Mutations in a minibinder against a bacterial DUF488 domain-containing protein

The starting design is a helical minibinder of 85 residues that rests mainly through its first two helices on a bacterial DUF488 domain-containing protein. All structures and outcomes here are computed, not measured in an assay.

Target sequence: MIKAKRIYDEPEKKDGFRILVDRLWPRGLSKDRAQLDLWLREAAPSDALRKWFGHDPARWDEFKRRYFKELEDKTEAVESIVTKASQGSVTLLYGAKDVYYNNAVALRGFVEQRAENQYMEERGESHDAHRTFNDRAQTHRAHGRRVERRDARHTKKG

Starting design: DSNGLKASLLVITRRLIKEAIANESDGARRREIRKIRLELLDAIQAKDFDRAERLAEERLRENSGQPQAAAFLEEFLEKMRELMA

A model of the two together, with the target as the first chain:
């Protein structure tokens, strides 16, 4: 299972493989107490994006779009997470206080979307791979605005 | 966490199938493994994890003499049960 968890919360055996996805080491935490298996700085958002986001819930959707764009250029880092997830439980660790609007939650969402996209591609290839070759260039839509709404008024702390 | 469980099982199944296909030299056996993959992936996508487990068990009994299919299904069941525990 792919989970997101604050690194300051107690380590648990069910966390499985523990990956820190922040660029900076958590303040006031020793490596012994962190029980970290991997520090994957390469998966963290850029400093500019992190500073711009500032954990502002109003910026969450735009943060995800920009962060996902950065992750498209970080294939090796993403594949490290996917490989561990294919072997067992993985916990993406972060230092931020906001348990909903943080980079580890966004990164988990990226990996989840990637897995679903791969399933949809494989299903399409098995079901009807030959049917669309003549019209493929014409059947696309301008999907420039995918309105993925996260209702900010219904966001809850767990 | 049913979305996280779904994603994890999709990723695990994809790895296990890739390994089984790479190690299976017989075309008919590879086709059977691909058919089992689609059945499992469809159940996982629907978040019908009980059905995915029952299906894997049934296909394992049917393919106990097929080394690559059996190995794939055995590891799938092991990983699935670990994640659901």
């Amino acid at each position: 299972m792919i989970k997101a968890k604050r690194i300051y919360d107690e380590p648990e055996k069910k966390d499985g493989f523990r990956i820190l996805v922040d660029r900076l080491w958590p303040r006031g935490l020793s490596k012994d107490r962190a029980q970290l298996d991997l520090w994957l700085r390469e998966a963290a958002p850029s400093d500019a994006l992190r500073k711009w986001f500032g954990h502002d819930p109003a910026r969450w959707d735009e943060f995800k779009r920009r962060y996902f764009k950065e992750l498209e250029d970080k294939t090796e880092a993403v594949e490290s997470i996917v490989t561990k997830a294919s072997q067992g439980s993985v916990t993406l660790l972060y230092g931020a206080k906001d348990v909903y609007y943080n980079n580890a939650v966004a990164l988990r969402g990226f990996v989840e979307q990637r897995a679903e996209n791969q399933y949809m591609e494989e299903r399409g290839e098995s079901h009807d791979a030959h049917r669309t070759f003549n019209d493929r260039a014409q059947t696309h839509r301008a999907h420039g605005r995918r309105v993925e709404r996260r209702d900010a008024r219904h966001t809850k702390k767990g | 966490d049913s979305n996280g469980l779904k994603a994890s099982l999709l990723v695990i199944t994809r790895r296990l199938i890739k390994e089984a296909i790479a190690n299976e030299s017989d075309g008919a056996r590879r086709r059977e493994i691909r058919k089992i993959r689609l059945e499992l992936l469809d159940a996982i996508q629907a978040k019908d994890f009980d059905r995915a487990e029952r299906l894997a068990e049934e296909r394992l009994r049917e393919n106990s003499g097929q080394p690559q299919a059996a190995a794939f299904l055995e590891e799938f069941l092991e990983k699935m049960r670990e994640l659901m525990a």

On binder helix 1, V11, I12 and R15 gather around target S86, while A7, L10 and R14 follow a target helix from E112 to E122. On binder helix 2, L41, D42 and Q45 meet target Y119, and D42 forms a salt bridge with target R123. Each mutant is built from and compared with the best design so far, called the working design. All mutations are in the binder.

The first mutant, V11F, replaces a helix 1 valine that lies against target A85 and S86. In the prediction, it appears to boost binding greatly, and it becomes the working design. The phenylalanine keeps both contacts and reaches target I2, V82, V111, R114 and A115, suggesting that the ring fills a largely nonpolar pocket too deep for valine. Binder R37 also gains a salt bridge with target E122.

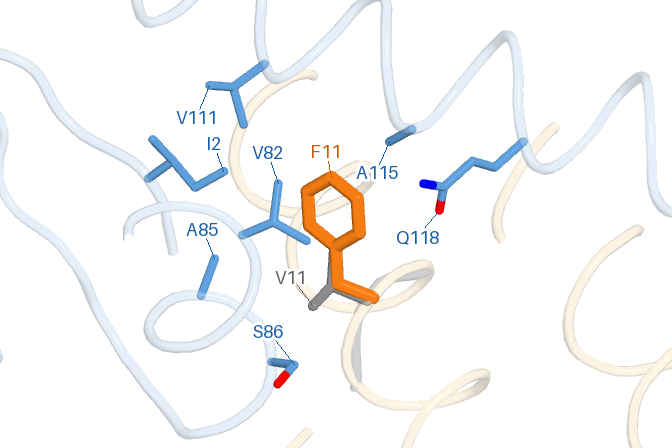
V11F, with the old binder laid onto the new pose, shows the old side chain in gray, the new in orange, and target residues including V82, V111 and A115 in blue. Here and below, any dashes link polar atoms that lie close in one sampled model; only those that persist from model to model count as bonds in the text.

G4S adds a side chain early in helix 1, where the glycine backbone hydrogen-bonds to target E112. Predicted affinity probably stays level, and the mutation is not kept. The serine bonds to the backbone of target I2, perhaps trading one polar contact for another of similar worth.

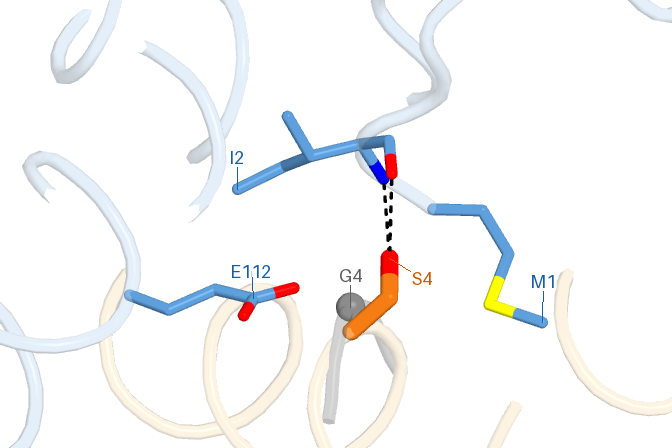
G4S is shown with target M1, I2 and E112.

R37K alters the helix 2 arginine paired with target E122. This mutant is modelled to bind just like the working design, so arginine stays. Lysine makes the same salt bridge, which likely explains the tie.

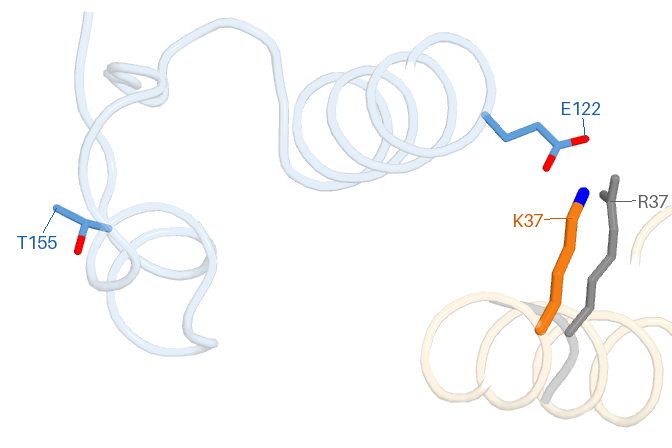
R37K is shown with target E122 and T155.

F11L/R30Q/R37E changes the pocket phenylalanine, a helix 2 arginine with no lasting target contact, and the arginine beside target E122. The combination appears to compromise predicted binding severely and is discarded. Leucine loses target I2, V111 and R114, binder Q30 remains unengaged, and binder E37 brings a negative charge close to target E122. An underfilled pocket and charge repulsion are both plausible causes, but their shares cannot be separated.

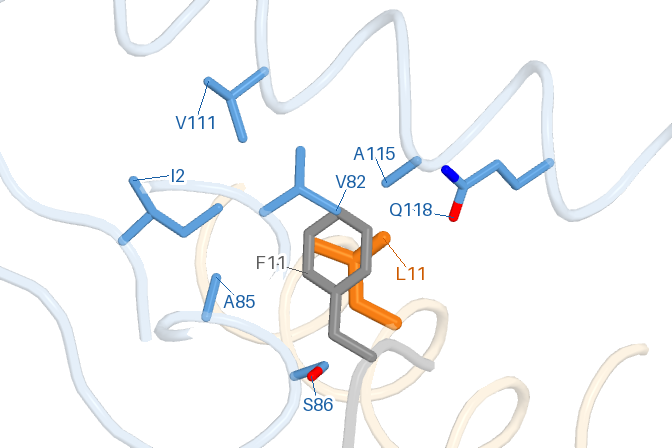
F11L is shown with target residues including I2, V82, V111 and A115.

R14I replaces a helix 1 arginine that hydrogen-bonds to target Q118 and pairs with target E122. Computed affinity probably rises, and the mutation is carried forward. Isoleucine lies against both residues, while binder F11 gains contact with target Q118 and binder R37 bonds to target S126. Covering the carbon stems of these polar side chains may be worth more than an exposed salt bridge, for which water competes.

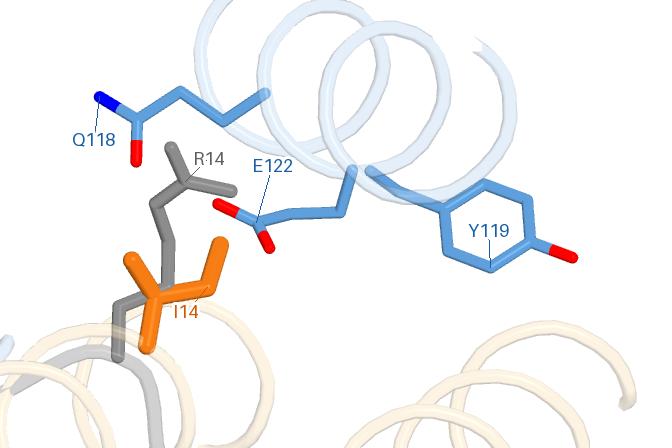
R14I is shown with target Q118, Y119 and E122.

L10V/Q45M/L83F spans three binder helices. L10 touches target A115 and Y119, Q45 bonds to target E116 and leans on Y119, and L83, in helix 4, meets target M1 and S89. The mutant is predicted to bind about as tightly as the working design and is set aside. Valine loses target Y119, methionine rests on E116 and Y119, and phenylalanine meets M1 and G88. The pose shifts and binder S8 and R37 lose hydrogen bonds, so gains and losses may cancel.

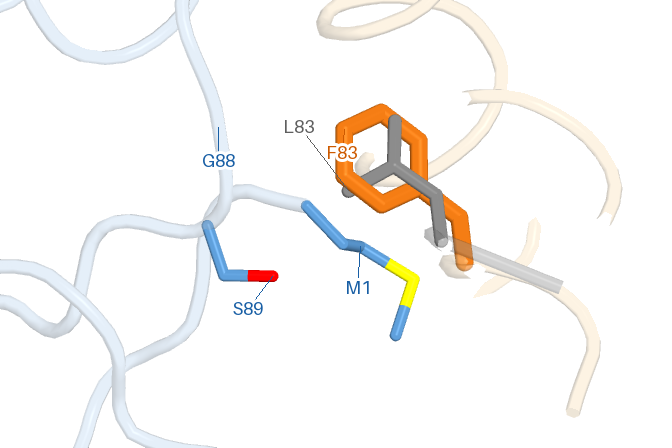
L83F is shown with target M1, G88 and S89.

S8A removes a helix 1 hydroxyl that bonds to the backbone of target M1 and I2. The computed effect appears neutral, and serine stays. Alanine still touches target M1, now joined by binder L5, so nonpolar contact may compensate for the missing bonds.

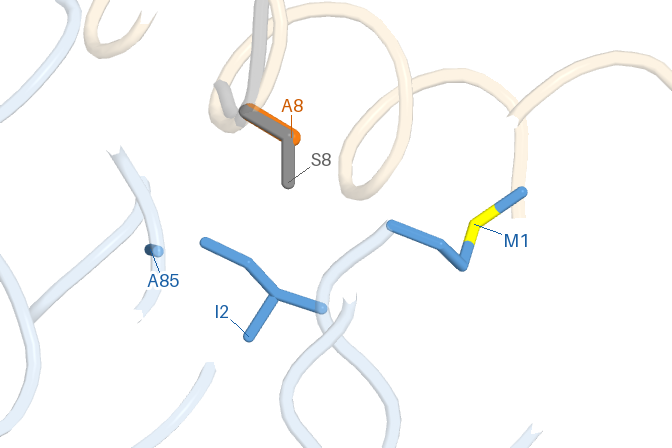
S8A is shown with target M1, I2 and A85.

Q45K puts a positive charge on helix 2 where glutamine contacts target E116 and Y119. Expected affinity probably holds steady, leaving the working design unchanged. Lysine touches both and forms a salt bridge with E116, which seems worth no more than the hydrogen bond it replaces.

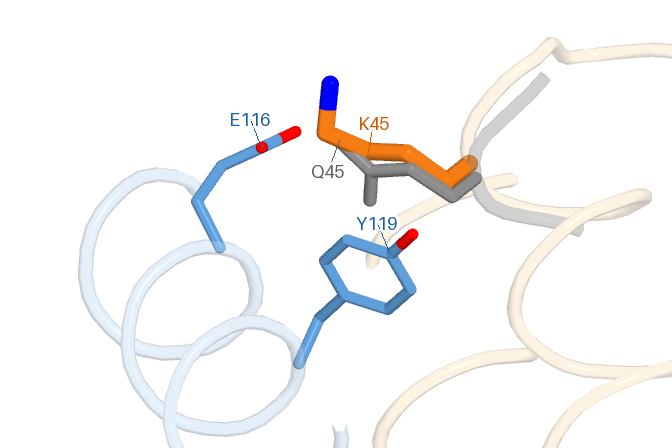
Q45K is shown with target E116 and Y119.

I12M/I17G/R37M changes two helix 1 isoleucines, the first against target S86 and the second without a stable target contact, plus the arginine linked to target E122 and S126. The mutant is predicted to bind more tightly, and all three mutations are kept. Binder M12 stays on target S86, G17 makes no lasting contact, and M37 only grazes target E122. Binder K18 and R34 now form salt bridges with E122, and R34 also bonds to its backbone. This rearrangement may outweigh the contacts lost with target I2, Q87 and S126, although no single mutation can be credited.

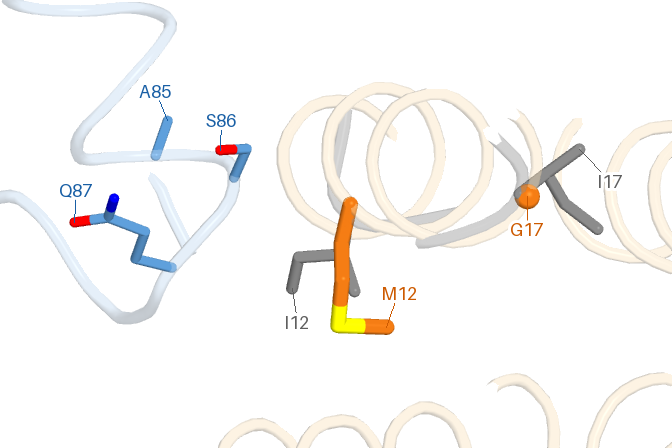
I12M and I17G are shown with target A85, S86 and Q87.

N3Q/G4S/Q45A alters a helix 1 asparagine that brushes target E112, the glycine whose backbone bonds to target I2 and E112, and the glutamine at target E116 and Y119. The set appears neutral in the prediction and is not adopted. Binder Q3 settles against target E112 and S4 bonds to the target I2 backbone, while A45 keeps only target Y119. These exchanges may simply be too small to matter.

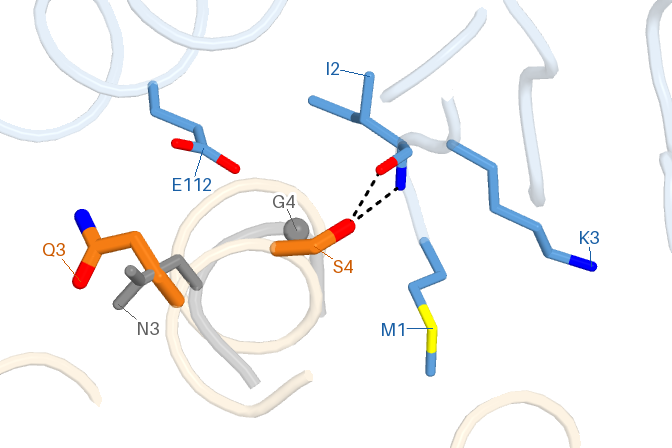
N3Q and G4S are shown with target M1, I2, K3 and E112.

K6S removes the helix 1 lysine paired with target E116. Modelled affinity probably remains level, and lysine is retained. Serine finds no steady partner, implying that the salt bridge contributes little.

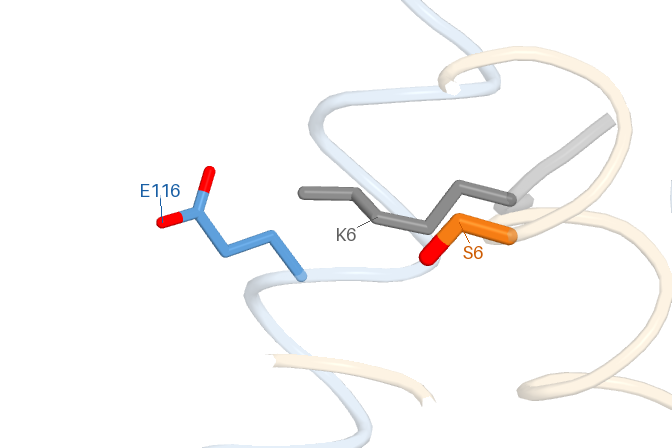
K6S is shown with target E116.

Q45A, now alone, trims the glutamine that bonds to target E116 and touches Y119. It is expected to bind just like the working design and is not kept. Alanine still reaches target Y119, so the hydrogen bond seems dispensable.

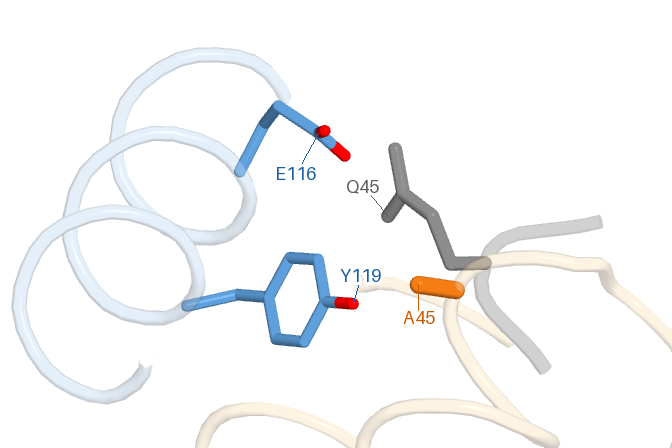
Q45A is shown with target E116 and Y119.

Q45H places a ring at the same position beside target E116 and Y119. Predicted binding appears unaffected, and glutamine stays. Histidine reproduces both the hydrogen bond and the tyrosine contact, consistent with a tolerant position.

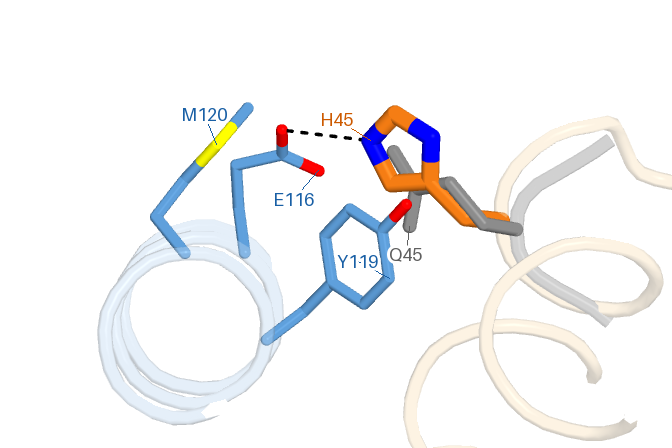
Q45H is shown with target E116, Y119 and M120.

D1L replaces the binder's first residue, a loop aspartate in marginal contact with target M1. Computed affinity probably matches that of the working design, which stands. Leucine sits against target M1, but contact between two chain ends may be too mobile to help.

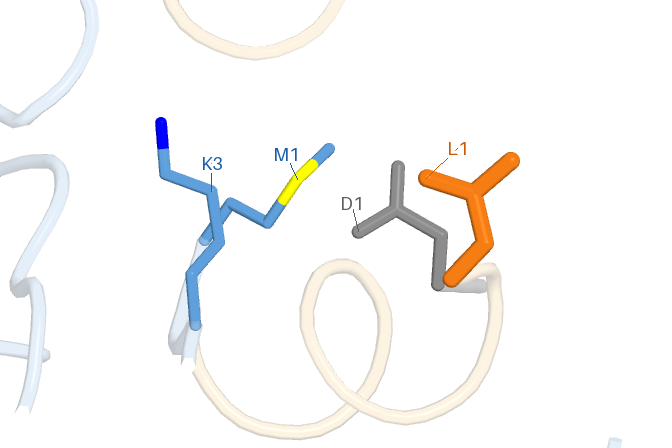
D1L is shown with target M1 and K3.

L38G removes a helix 2 side chain that rests on target E122. The mutant is modelled to bind about as well as before and is not carried forward. Glycine only skims target R123, and binder R34 loses its bond to the E122 backbone. A new contact between binder L41 and target R123 may offset these losses.

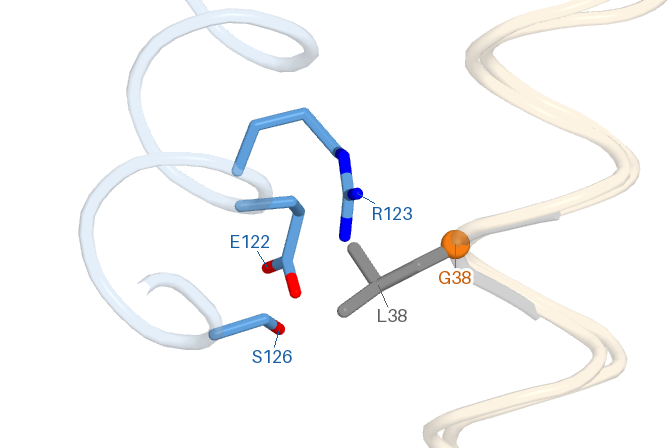
L38G is shown with target E122, R123 and S126.

L83I reshapes the helix 4 leucine, which now lies on target G88 and S89. The predicted effect appears neutral, so leucine remains. Isoleucine touches target M1 and G88 instead, apparently an even exchange.

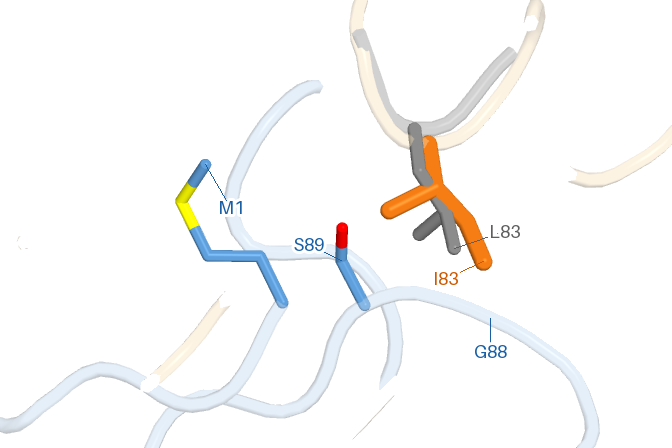
L83I is shown with target M1, G88 and S89.

L10F/L38I/L83P replaces leucines that respectively contact target A115 and Y119, E122, and G88 and S89. Predicted affinity probably sinks below that of the working design, and the mutant is dropped. Phenylalanine keeps the same partners and isoleucine adds target R123, but proline has no stable contact. Proline may disturb helix 4, or the larger ring may crowd the interface; neither is tested alone.

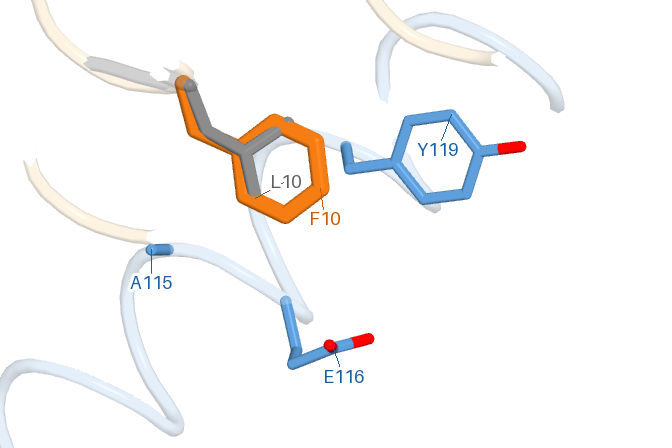
L10F is shown with target A115, E116 and Y119.

L41M changes a helix 2 leucine lying across target Y119 and E122. It is predicted to bind much like the working design and is not adopted. Methionine keeps both contacts, likely because it offers similar nonpolar bulk.

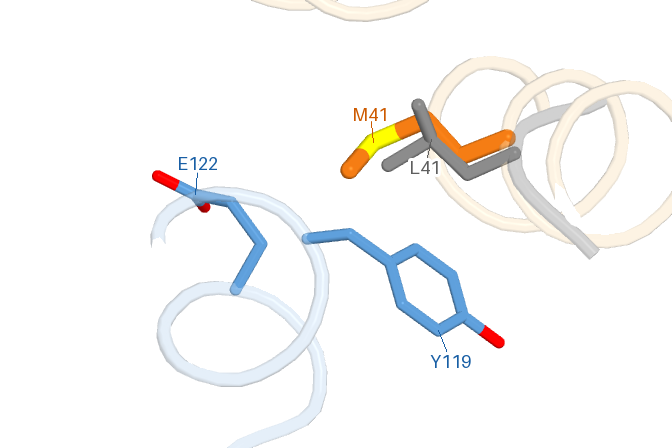
L41M is shown with target Y119 and E122.

The best design overall carries V11F/I12M/R14I/I17G/R37M. It is predicted to bind far better than the starting design, and its interface is modelled with confidence.

Final design: DSNGLKASLLFMTIRLGKEAIANESDGARRREIRKIMLELLDAIQAKDFDRAERLAEERLRENSGQPQAAAFLEEFLEKMRELMA

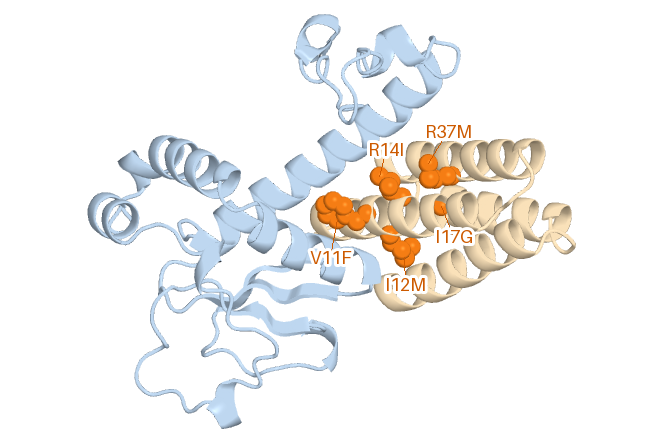
The final complex shows the target in pale blue and the binder in pale orange, with side chains that differ from the start as orange spheres.

The predictions favor, above all, a large aromatic side chain at binder position 11, where phenylalanine sits among target V82, A85, V111 and A115. They also favor nonpolar isoleucine over arginine at position 14, against target Q118 and E122. Positive partners for E122, supplied by binder K18 and R34, accompany a further predicted gain. Binder M12 and R15 cover target S86, and binder L10, L41 and D42 surround target Y119, although the need for each is not established. Positions 1, 4, 6, 8, 38 and 45 tolerate the single substitutions tried, without benefit. The features to avoid, each inferred only from combined mutations, are a smaller side chain at position 11, a negative charge near target E122, and proline at position 83 together with extra bulk at position 10.